# Single-residue changes in a nanobody against a bacterial ABM domain-containing protein

The target was a bacterial ABM domain-containing protein.

Target sequence: MEWIEIIRLRTQPDVEPLVVKWLKDLVHNIGGTPGLNEARIYTHSAVPGDVSLHILWNTVQDIHAESEIGLMAAETLKKYGILDHTVWLRKGNNGNDPRGQVTR

Starting nanobody, numbered sequentially along the chain: QVQLQESGGGLVQPGGSLRLSCAASGSTFGIWAMGWYRQAPGKQREQVATIYIGDIITYADSVKGRFTISRDNAKNTVYLQMNSLKPEDTAVYYCNAFILRRGRPAEESWGQGTQVTVSS

Folding the sequences together gives this model.
Amino acid sequence: MEWIEIIRLRTQPDVEPLVVKWLKDLVHNIGGTPGLNEARIYTHSAVPGDVSLHILWNTVQDIHAESEIGLMAAETLKKYGILDHTVWLRKGNNGNDPRGQVTR
Amino acid sequence: QVQLQESGGGLVQPGGSLRLSCAASGSTFGIWAMGWYRQAPGKQREQVATIYIGDIITYADSVKGRFTISRDNAKNTVYLQMNSLKPEDTAVYYCNAFILRRGRPAEESWGQGTQVTVSS
Repeated sequence: MEWIEIIRLRTQPDVEPLVVKWLKDLVHNIGGTPGLNEARIYTHSAVPGDVSLHILWNTVQDIHAESEIGLMAAETLKKYGILDHTVWLRKGNNGNDPRGQVTR
Repeated sequence: QVQLQESGGGLVQPGGSLRLSCAASGSTFGIWAMGWYRQAPGKQREQVATIYIGDIITYADSVKGRFTISRDNAKNTVYLQMNSLKPEDTAVYYCNAFILRRGRPAEESWGQGTQVTVSS
């Protein structure tokens, strides 16, 4: 099952480089975690100090809660500003998933 | 596989100081963060201070300016210098380590806790 975990932080522009460096080190150290497909860092195109971490998961069981890695990261970064931590489930077509059905 | 041993707790008067130590042993490769949490009776455990790889440090608002976390990387040991102690700081203080190893799930390790009591 695919799902995405998003951590968004609004911090001060002079703090952003420290946060980005910390996130880069995190992304490196979580490489190969079971079920982790991608982890990517984004900065806002217009708002200095807005940073996000996107973690793309693919796990066997349905997940409806933040990951241990996500919870640790959010706890760390919330000291630097306003933080939002959300989990989103991938949805296919309404019962007619074209991806894997050869018999269609 | 990471074992944590706290020391340095005790009884102290308001305004006093204590220094906590936490030594990590066992398979210490991959320690991403070490720090301190505390739990007072009837309350939830809360983060006090954490030091991460790259010497990034976080503090709870209630302890900023009074507590200082530091690390001795050669000994895999973190210290919490607690100054200007208040009765509100009375709690069991737990050492925590967060372990990240490439290719493996994240792991968390906890010490057994050390009591800090701030009372007249």

All structures described here, and all gains, losses and neutral effects on binding, were computed rather than measured.

## 1. Ile53Ser

The first round changed the binder's Ile53, in CDR2, which only grazed target Trp22. Ile53Ser sharply reduced predicted binding, and the starting design remained the running best. The variant could not be placed reliably on the target, and the faint original contact did not explain so large an effect.

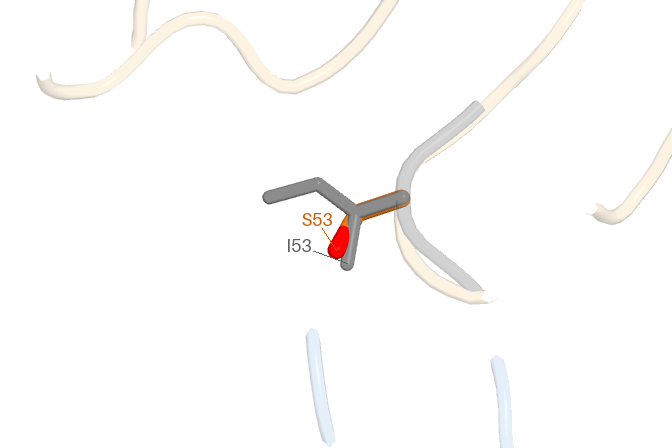
Ile53Ser overlaid on the earlier pose, with the old side chain gray and the new one orange; target residues, blue in these close-ups, are too distant to appear. The close-ups each come from a single predicted structure, whose polar contacts are dashed; a bond that most other predictions lack is treated as absent in the text.

## 2. Glu108His

The binder's Glu108, in CDR3, had no stable contact with the target. The predicted interaction benefited from Glu108His, which became the running best.

His108 lightly touched target Glu68, so removing a negative charge near that carboxylate may have helped. CDR2 contacts also shifted: Tyr52 exchanged target Trp22 for Met72, Ile56 gained packing against target Thr76, and the Ile57 backbone formed a hydrogen bond to target Lys79.

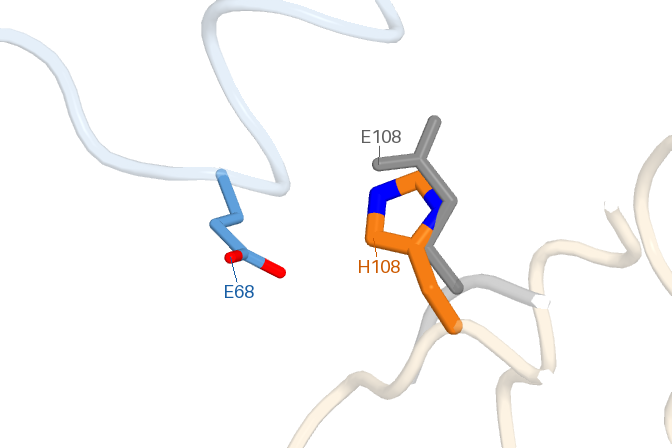
Glu108His beside target Glu68.

## 3. Leu100Thr

In CDR3, the binder's Leu100 packed against target Ile30. Replacing it with threonine made modelled binding much worse, and the change was dropped. No dependable binding arrangement emerged. Threonine, being shorter and more polar, probably could not reproduce leucine's hydrophobic fit.

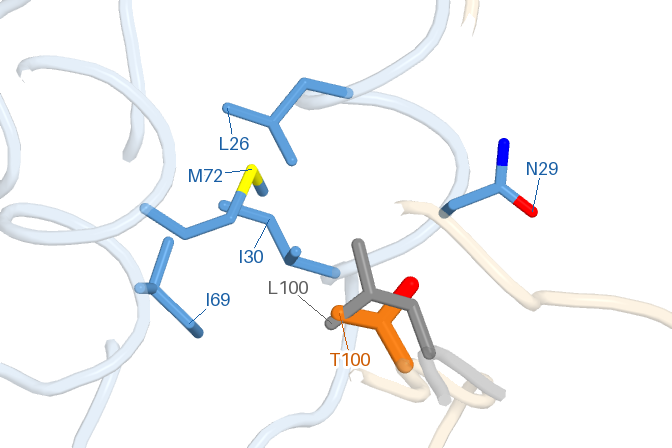
Leu100Thr with target Leu26, Asn29, Ile30, Ile69 and Met72.

## 4. Ile53Gln

In the running best, the binder's Ile53 formed a hydrogen bond through its backbone to target Trp22. The effect of Ile53Gln was to boost predicted binding, and it was carried forward with Glu108His.

Gln53 kept the backbone bond, and binder Leu100 gained packing against target Asn29. The glutamine side chain made no new contact, so its benefit may have been indirect. Polarity alone was an unlikely explanation, given the result with serine.

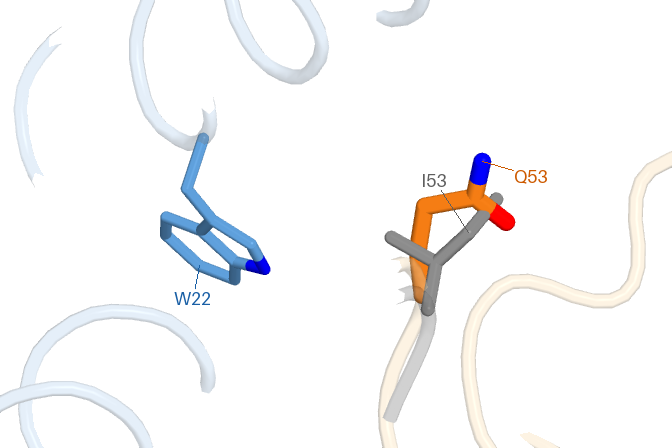
Ile53Gln beside target Trp22.

## 5. Gln53Arg

The newly introduced Gln53 met target Trp22 through its backbone. The computed interaction suffered with Gln53Arg, and glutamine was retained. Arg53 preserved the same hydrogen bond, so the contacts did not account for the decline.

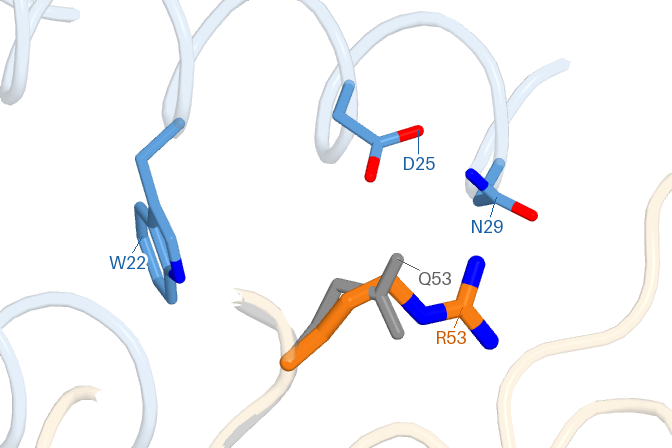
Gln53Arg with target Trp22, Asp25 and Asn29.

## 6. Trp32Arg

The binder's Trp32, in CDR1, lay across target Trp22, Asp25, Leu26, Asn29 and Met72, all in helices. Trp32Arg greatly weakened predicted binding and was not kept.

Arg32 formed a salt bridge with target Asp25 and still touched Asn29, but lost the other packing. Binder Leu100 and Arg102 also stopped packing against target Asn29. The charge pair apparently could not replace a broad ring covering hydrophobic surface.

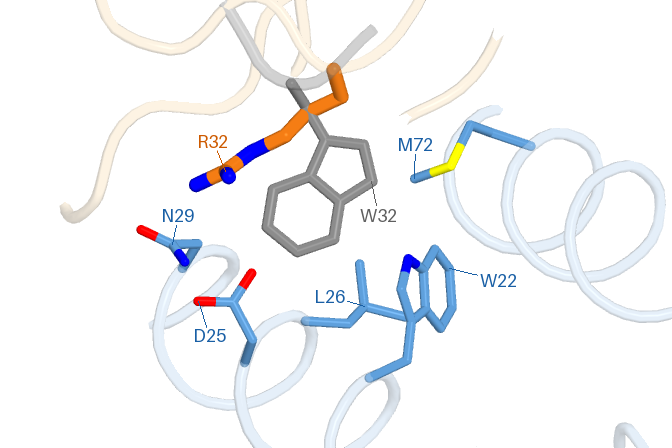
Trp32Arg with target Trp22, Asp25, Leu26, Asn29 and Met72.

## 7. Gly103Trp

The binder's Gly103, in CDR3, made a backbone-to-backbone hydrogen bond with Gly31 in a target loop. Gly103Trp cut predicted binding severely, leaving the running best unchanged. The variant had no well-defined position on the target. A bulky indole may have obstructed the close approach of the two backbones.

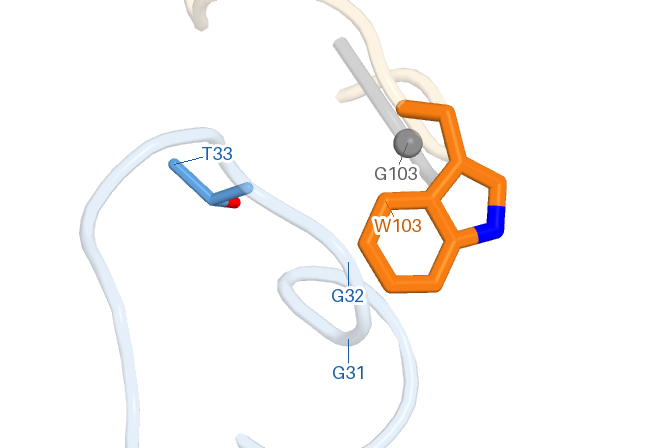
Gly103Trp overlaid on the earlier pose, with target Gly31, Gly32 and Thr33.

## 8. Ile56Pro

In CDR2, the binder's Ile56 packed against target Trp22, Thr76 and Tyr80. The modelled interaction was weaker with Ile56Pro, so isoleucine stayed. Pro56 still met target Trp22 and Thr76 but no longer reached Tyr80. Its compact ring probably filled the site less completely and may have constrained the loop.

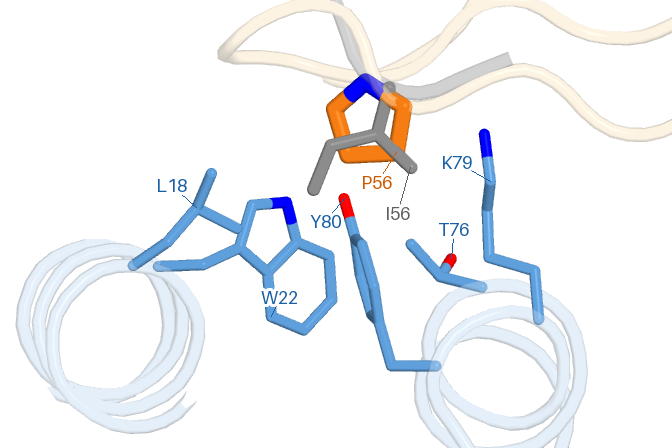
Ile56Pro with target Leu18, Trp22, Thr76, Lys79 and Tyr80.

## 9. Gly103Ile

This round returned to binder Gly103, the backbone partner of target Gly31. Isoleucine here made predicted binding far worse and was discarded. The placement of the variant was uncertain. Isoleucine branches next to the backbone, which may have disfavored the loop shape needed for the hydrogen bond.

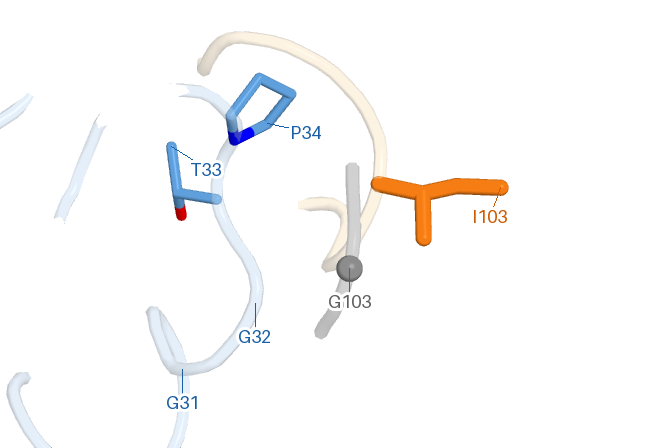
Gly103Ile with target Gly31, Gly32, Thr33 and Pro34.

## 10. Arg102Asn

The binder's Arg102, in CDR3, hydrogen-bonded to the backbone of target His28 and packed against His28 and Asn29. What Arg102Asn did was reduce computed binding substantially, and it was set aside.

Asn102 merely brushed target His28, Asn29, Gly31 and Gly32, while binder Leu100 lost its packing against Asn29. Asparagine was probably too short to supply arginine's hydrogen bond and packing.

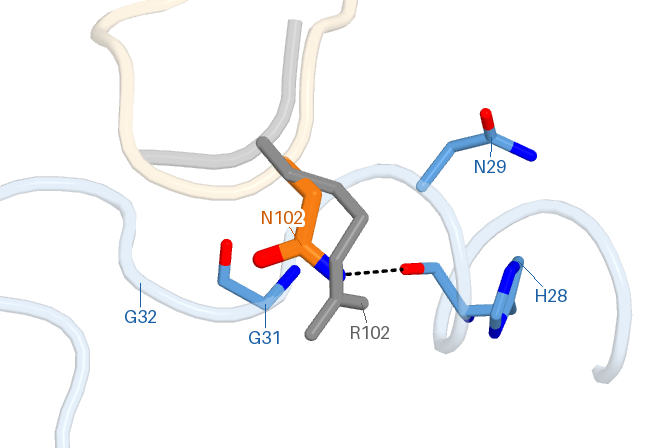
Arg102Asn with target His28, Asn29, Gly31 and Gly32.

## 11. Trp32Tyr

Tyrosine was next tried in place of binder Trp32, which covered the target surface around Trp22, Leu26 and Met72. The predicted interaction suffered heavily, and tryptophan was retained.

Tyr32 packed against target Trp22, Leu26, Asn29 and Met72, and formed hydrogen bonds to Asp25 and the Leu26 backbone. These contacts did not readily explain the loss. The smaller ring may have covered the surface less well, or its hydroxyl may have been costly to bury.

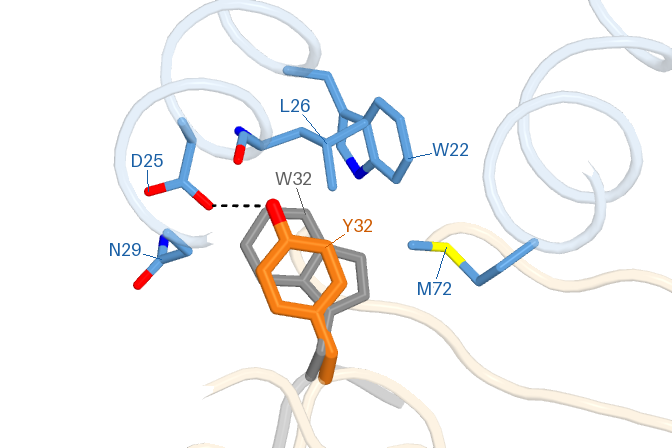
Trp32Tyr with target Trp22, Asp25, Leu26, Asn29 and Met72.

## 12. Ile56Trp

The binder's Ile56 sat among target Trp22, Thr76 and Tyr80. Ile56Trp worsened modelled binding considerably and was not adopted. Trp56 packed against target Leu18, Val19, Trp22 and Tyr80 but lost Thr76. The large ring appeared to need a different position, with the added hydrophobic contacts failing to compensate.

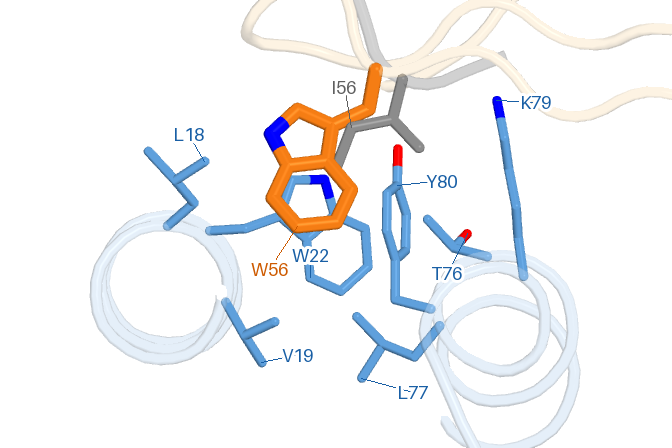
Ile56Trp with target Leu18, Val19, Trp22, Thr76 and Tyr80.

## 13. Leu100Lys

The binder's Leu100 now rested against target Asn29 and Ile30. Leu100Lys lowered predicted binding by a wide margin, and leucine stayed.

Lys100 packed against target Ile30, Thr33 and Ile69, hydrogen-bonded to Thr33, and used its backbone to bond to Asn29. Elsewhere, binder Trp32 gained a hydrogen bond to target Asn29, and binder Tyr52 and Ile56 gained packing against target Glu75 and Lys79, respectively. Binder Ala106 lost target Ile69. The cost of placing a charge among hydrophobic residues may have outweighed the new contacts.

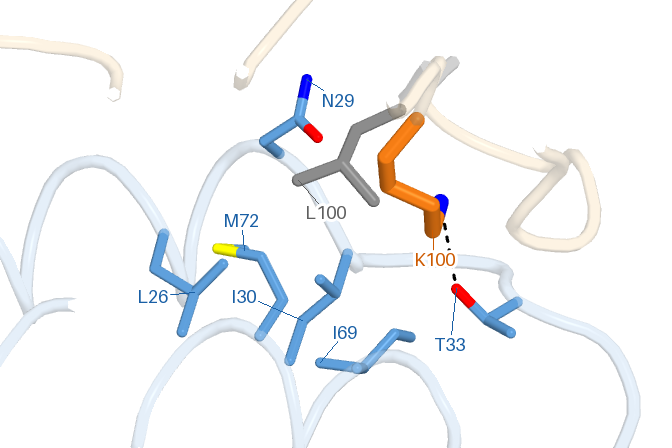
Leu100Lys with target Asn29, Ile30, Thr33 and Ile69.

## 14. Gly103Asn

Asparagine was substituted for binder Gly103, whose backbone paired with target Gly31. The predicted interaction was essentially unaffected, and the running best kept glycine.

Asn103 preserved the backbone bond, although binder Leu100 lost its packing against target Asn29. Asparagine readily adopts backbone conformations typical of glycine, which could explain why it was tolerated when tryptophan and isoleucine were not.

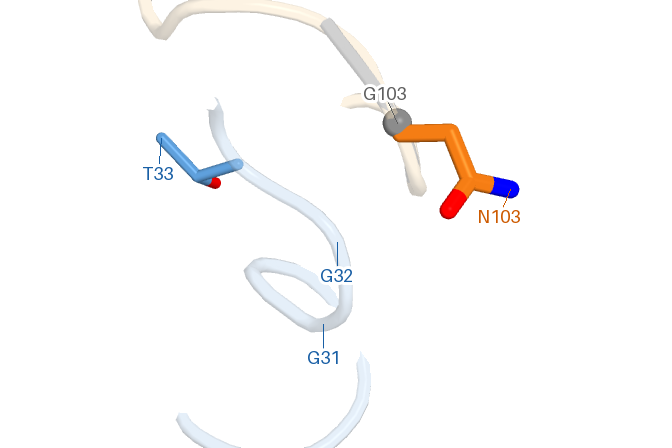
Gly103Asn with target Gly31, Gly32 and Thr33.

## 15. Phe98Ile

In CDR3, the binder's Phe98 packed against target Glu68 and Met72. Phe98Ile made expected binding much worse and was dropped. No reliable complex was obtained. Aromatic rings pack well against methionine, and isoleucine probably lacked the necessary reach and flat face.

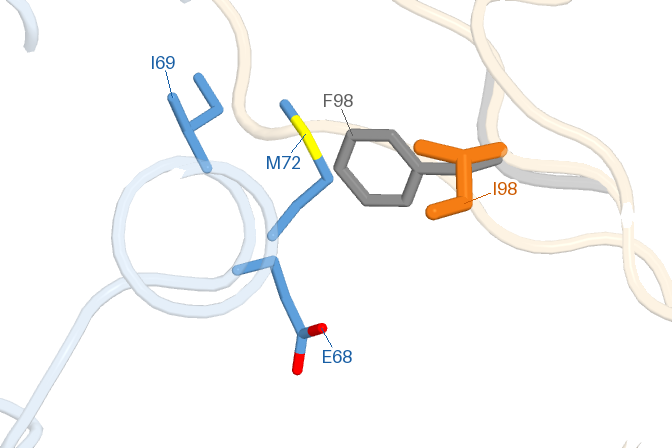
Phe98Ile overlaid on the earlier pose, with target Glu68, Ile69 and Met72.

## 16. Ala106Val

The methyl group of binder Ala106, also in CDR3, lay against target Ile69. The effect of Ala106Val was a steep fall in predicted binding, so alanine remained. The variant could not be positioned with confidence. The space beside target Ile69 may have been too tight for a branched side chain.

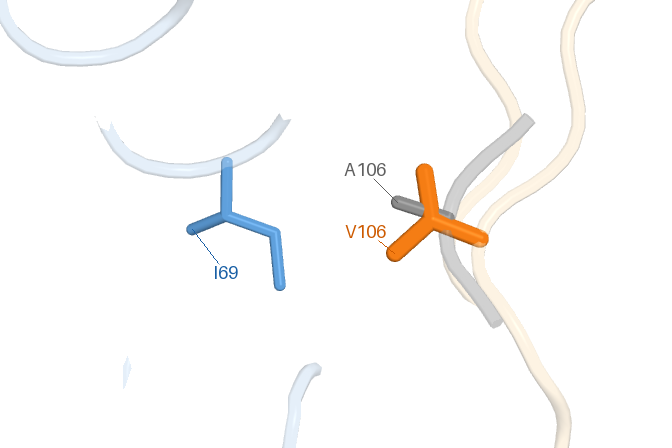
Ala106Val overlaid on the earlier pose, beside target Ile69.

## 17. Arg102Gln

The binder's Arg102 ran along target His28 and Asn29 and bonded to the His28 backbone. The computed interaction weakened with Arg102Gln, which was not carried forward.

Gln102 kept that bond, added another to target His28 and still packed against Asn29, but lost the His28 packing. The decline was smaller than with asparagine, suggesting that side-chain length mattered, though arginine's charge may also have contributed.

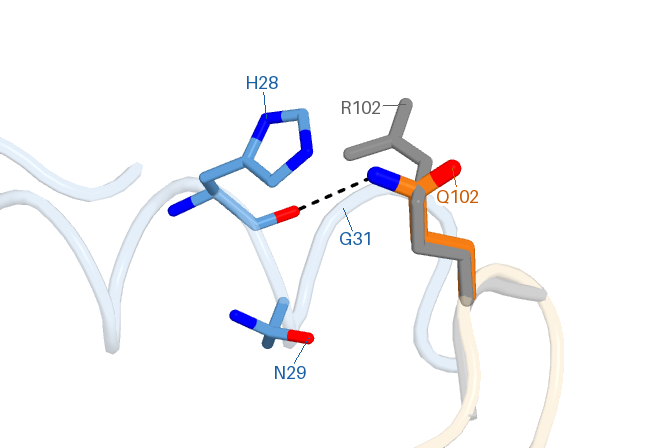
Arg102Gln with target His28, Asn29 and Gly31.

## 18. Ile56Tyr

Tyrosine replaced binder Ile56, which contacted target Trp22, Thr76 and Tyr80. The change worsened predicted binding greatly, and the running best stood.

Tyr56 packed only against target Trp22, and binder Gln53 lost its backbone bond to that residue. As with tryptophan, an aromatic ring seemed to fit poorly here, and it may have displaced CDR2.

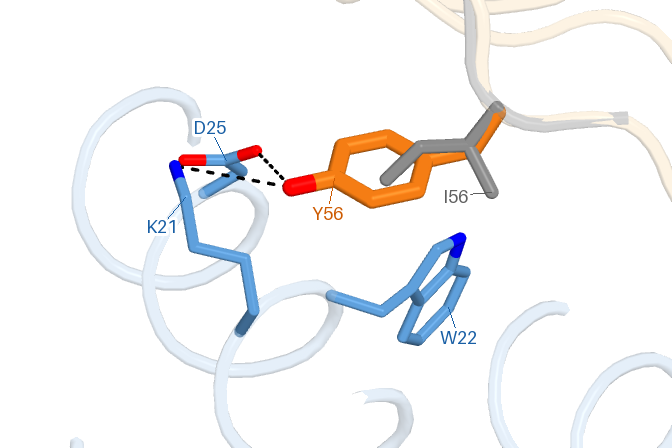
Ile56Tyr with the earlier binder overlaid on the new pose, showing target Lys21, Trp22 and Asp25.

## What the predictions favored

The best design overall was Ile53Gln/Glu108His. Its predicted binding was far better than that of the starting nanobody, and its interface was modelled with moderate confidence.

Final sequence: QVQLQESGGGLVQPGGSLRLSCAASGSTFGIWAMGWYRQAPGKQREQVATIYQGDIITYADSVKGRFTISRDNAKNTVYLQMNSLKPEDTAVYYCNAFILRRGRPAEHSWGQGTQVTVSS

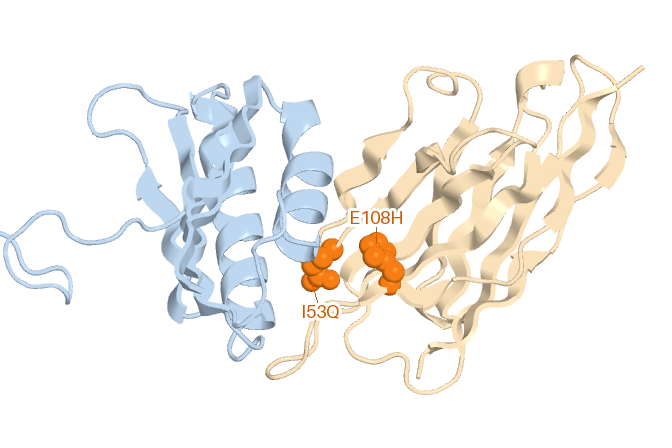
The final complex, with the target pale blue, the binder pale orange and the side chains that differ from the start shown as orange spheres.

On the target's helices, the predictions favored closely fitted hydrophobic side chains. The binder needed the broad ring of Trp32 over target Trp22, Leu26 and Met72, and the aromatic Phe98 against target Glu68 and Met72. Medium-sized aliphatic residues suited binder position 56, with isoleucine among target Trp22, Thr76 and Tyr80, and position 100, with leucine against target Asn29 and Ile30. The small Ala106 was preferred beside target Ile69. Binder Tyr52, Ile57 and Pro105 also made contacts but were never varied.

Among the polar contacts, the predictions favored the long Arg102 at target His28, and glycine or asparagine at binder position 103 for backbone pairing with target Gly31. Histidine was preferred to glutamate at position 108 and hydrogen-bonded to target Glu68 in the final model. Glutamine was the best residue tried at position 53, for reasons the contacts left unclear.

The changes to avoid were aromatic rings or proline at binder position 56, bulky or branched residues at 103, added bulk at 106 and shorter side chains at 102. At positions 32 and 100, new hydrogen bonds or a salt bridge did not make up, in predicted binding, for replacing the original hydrophobic side chain.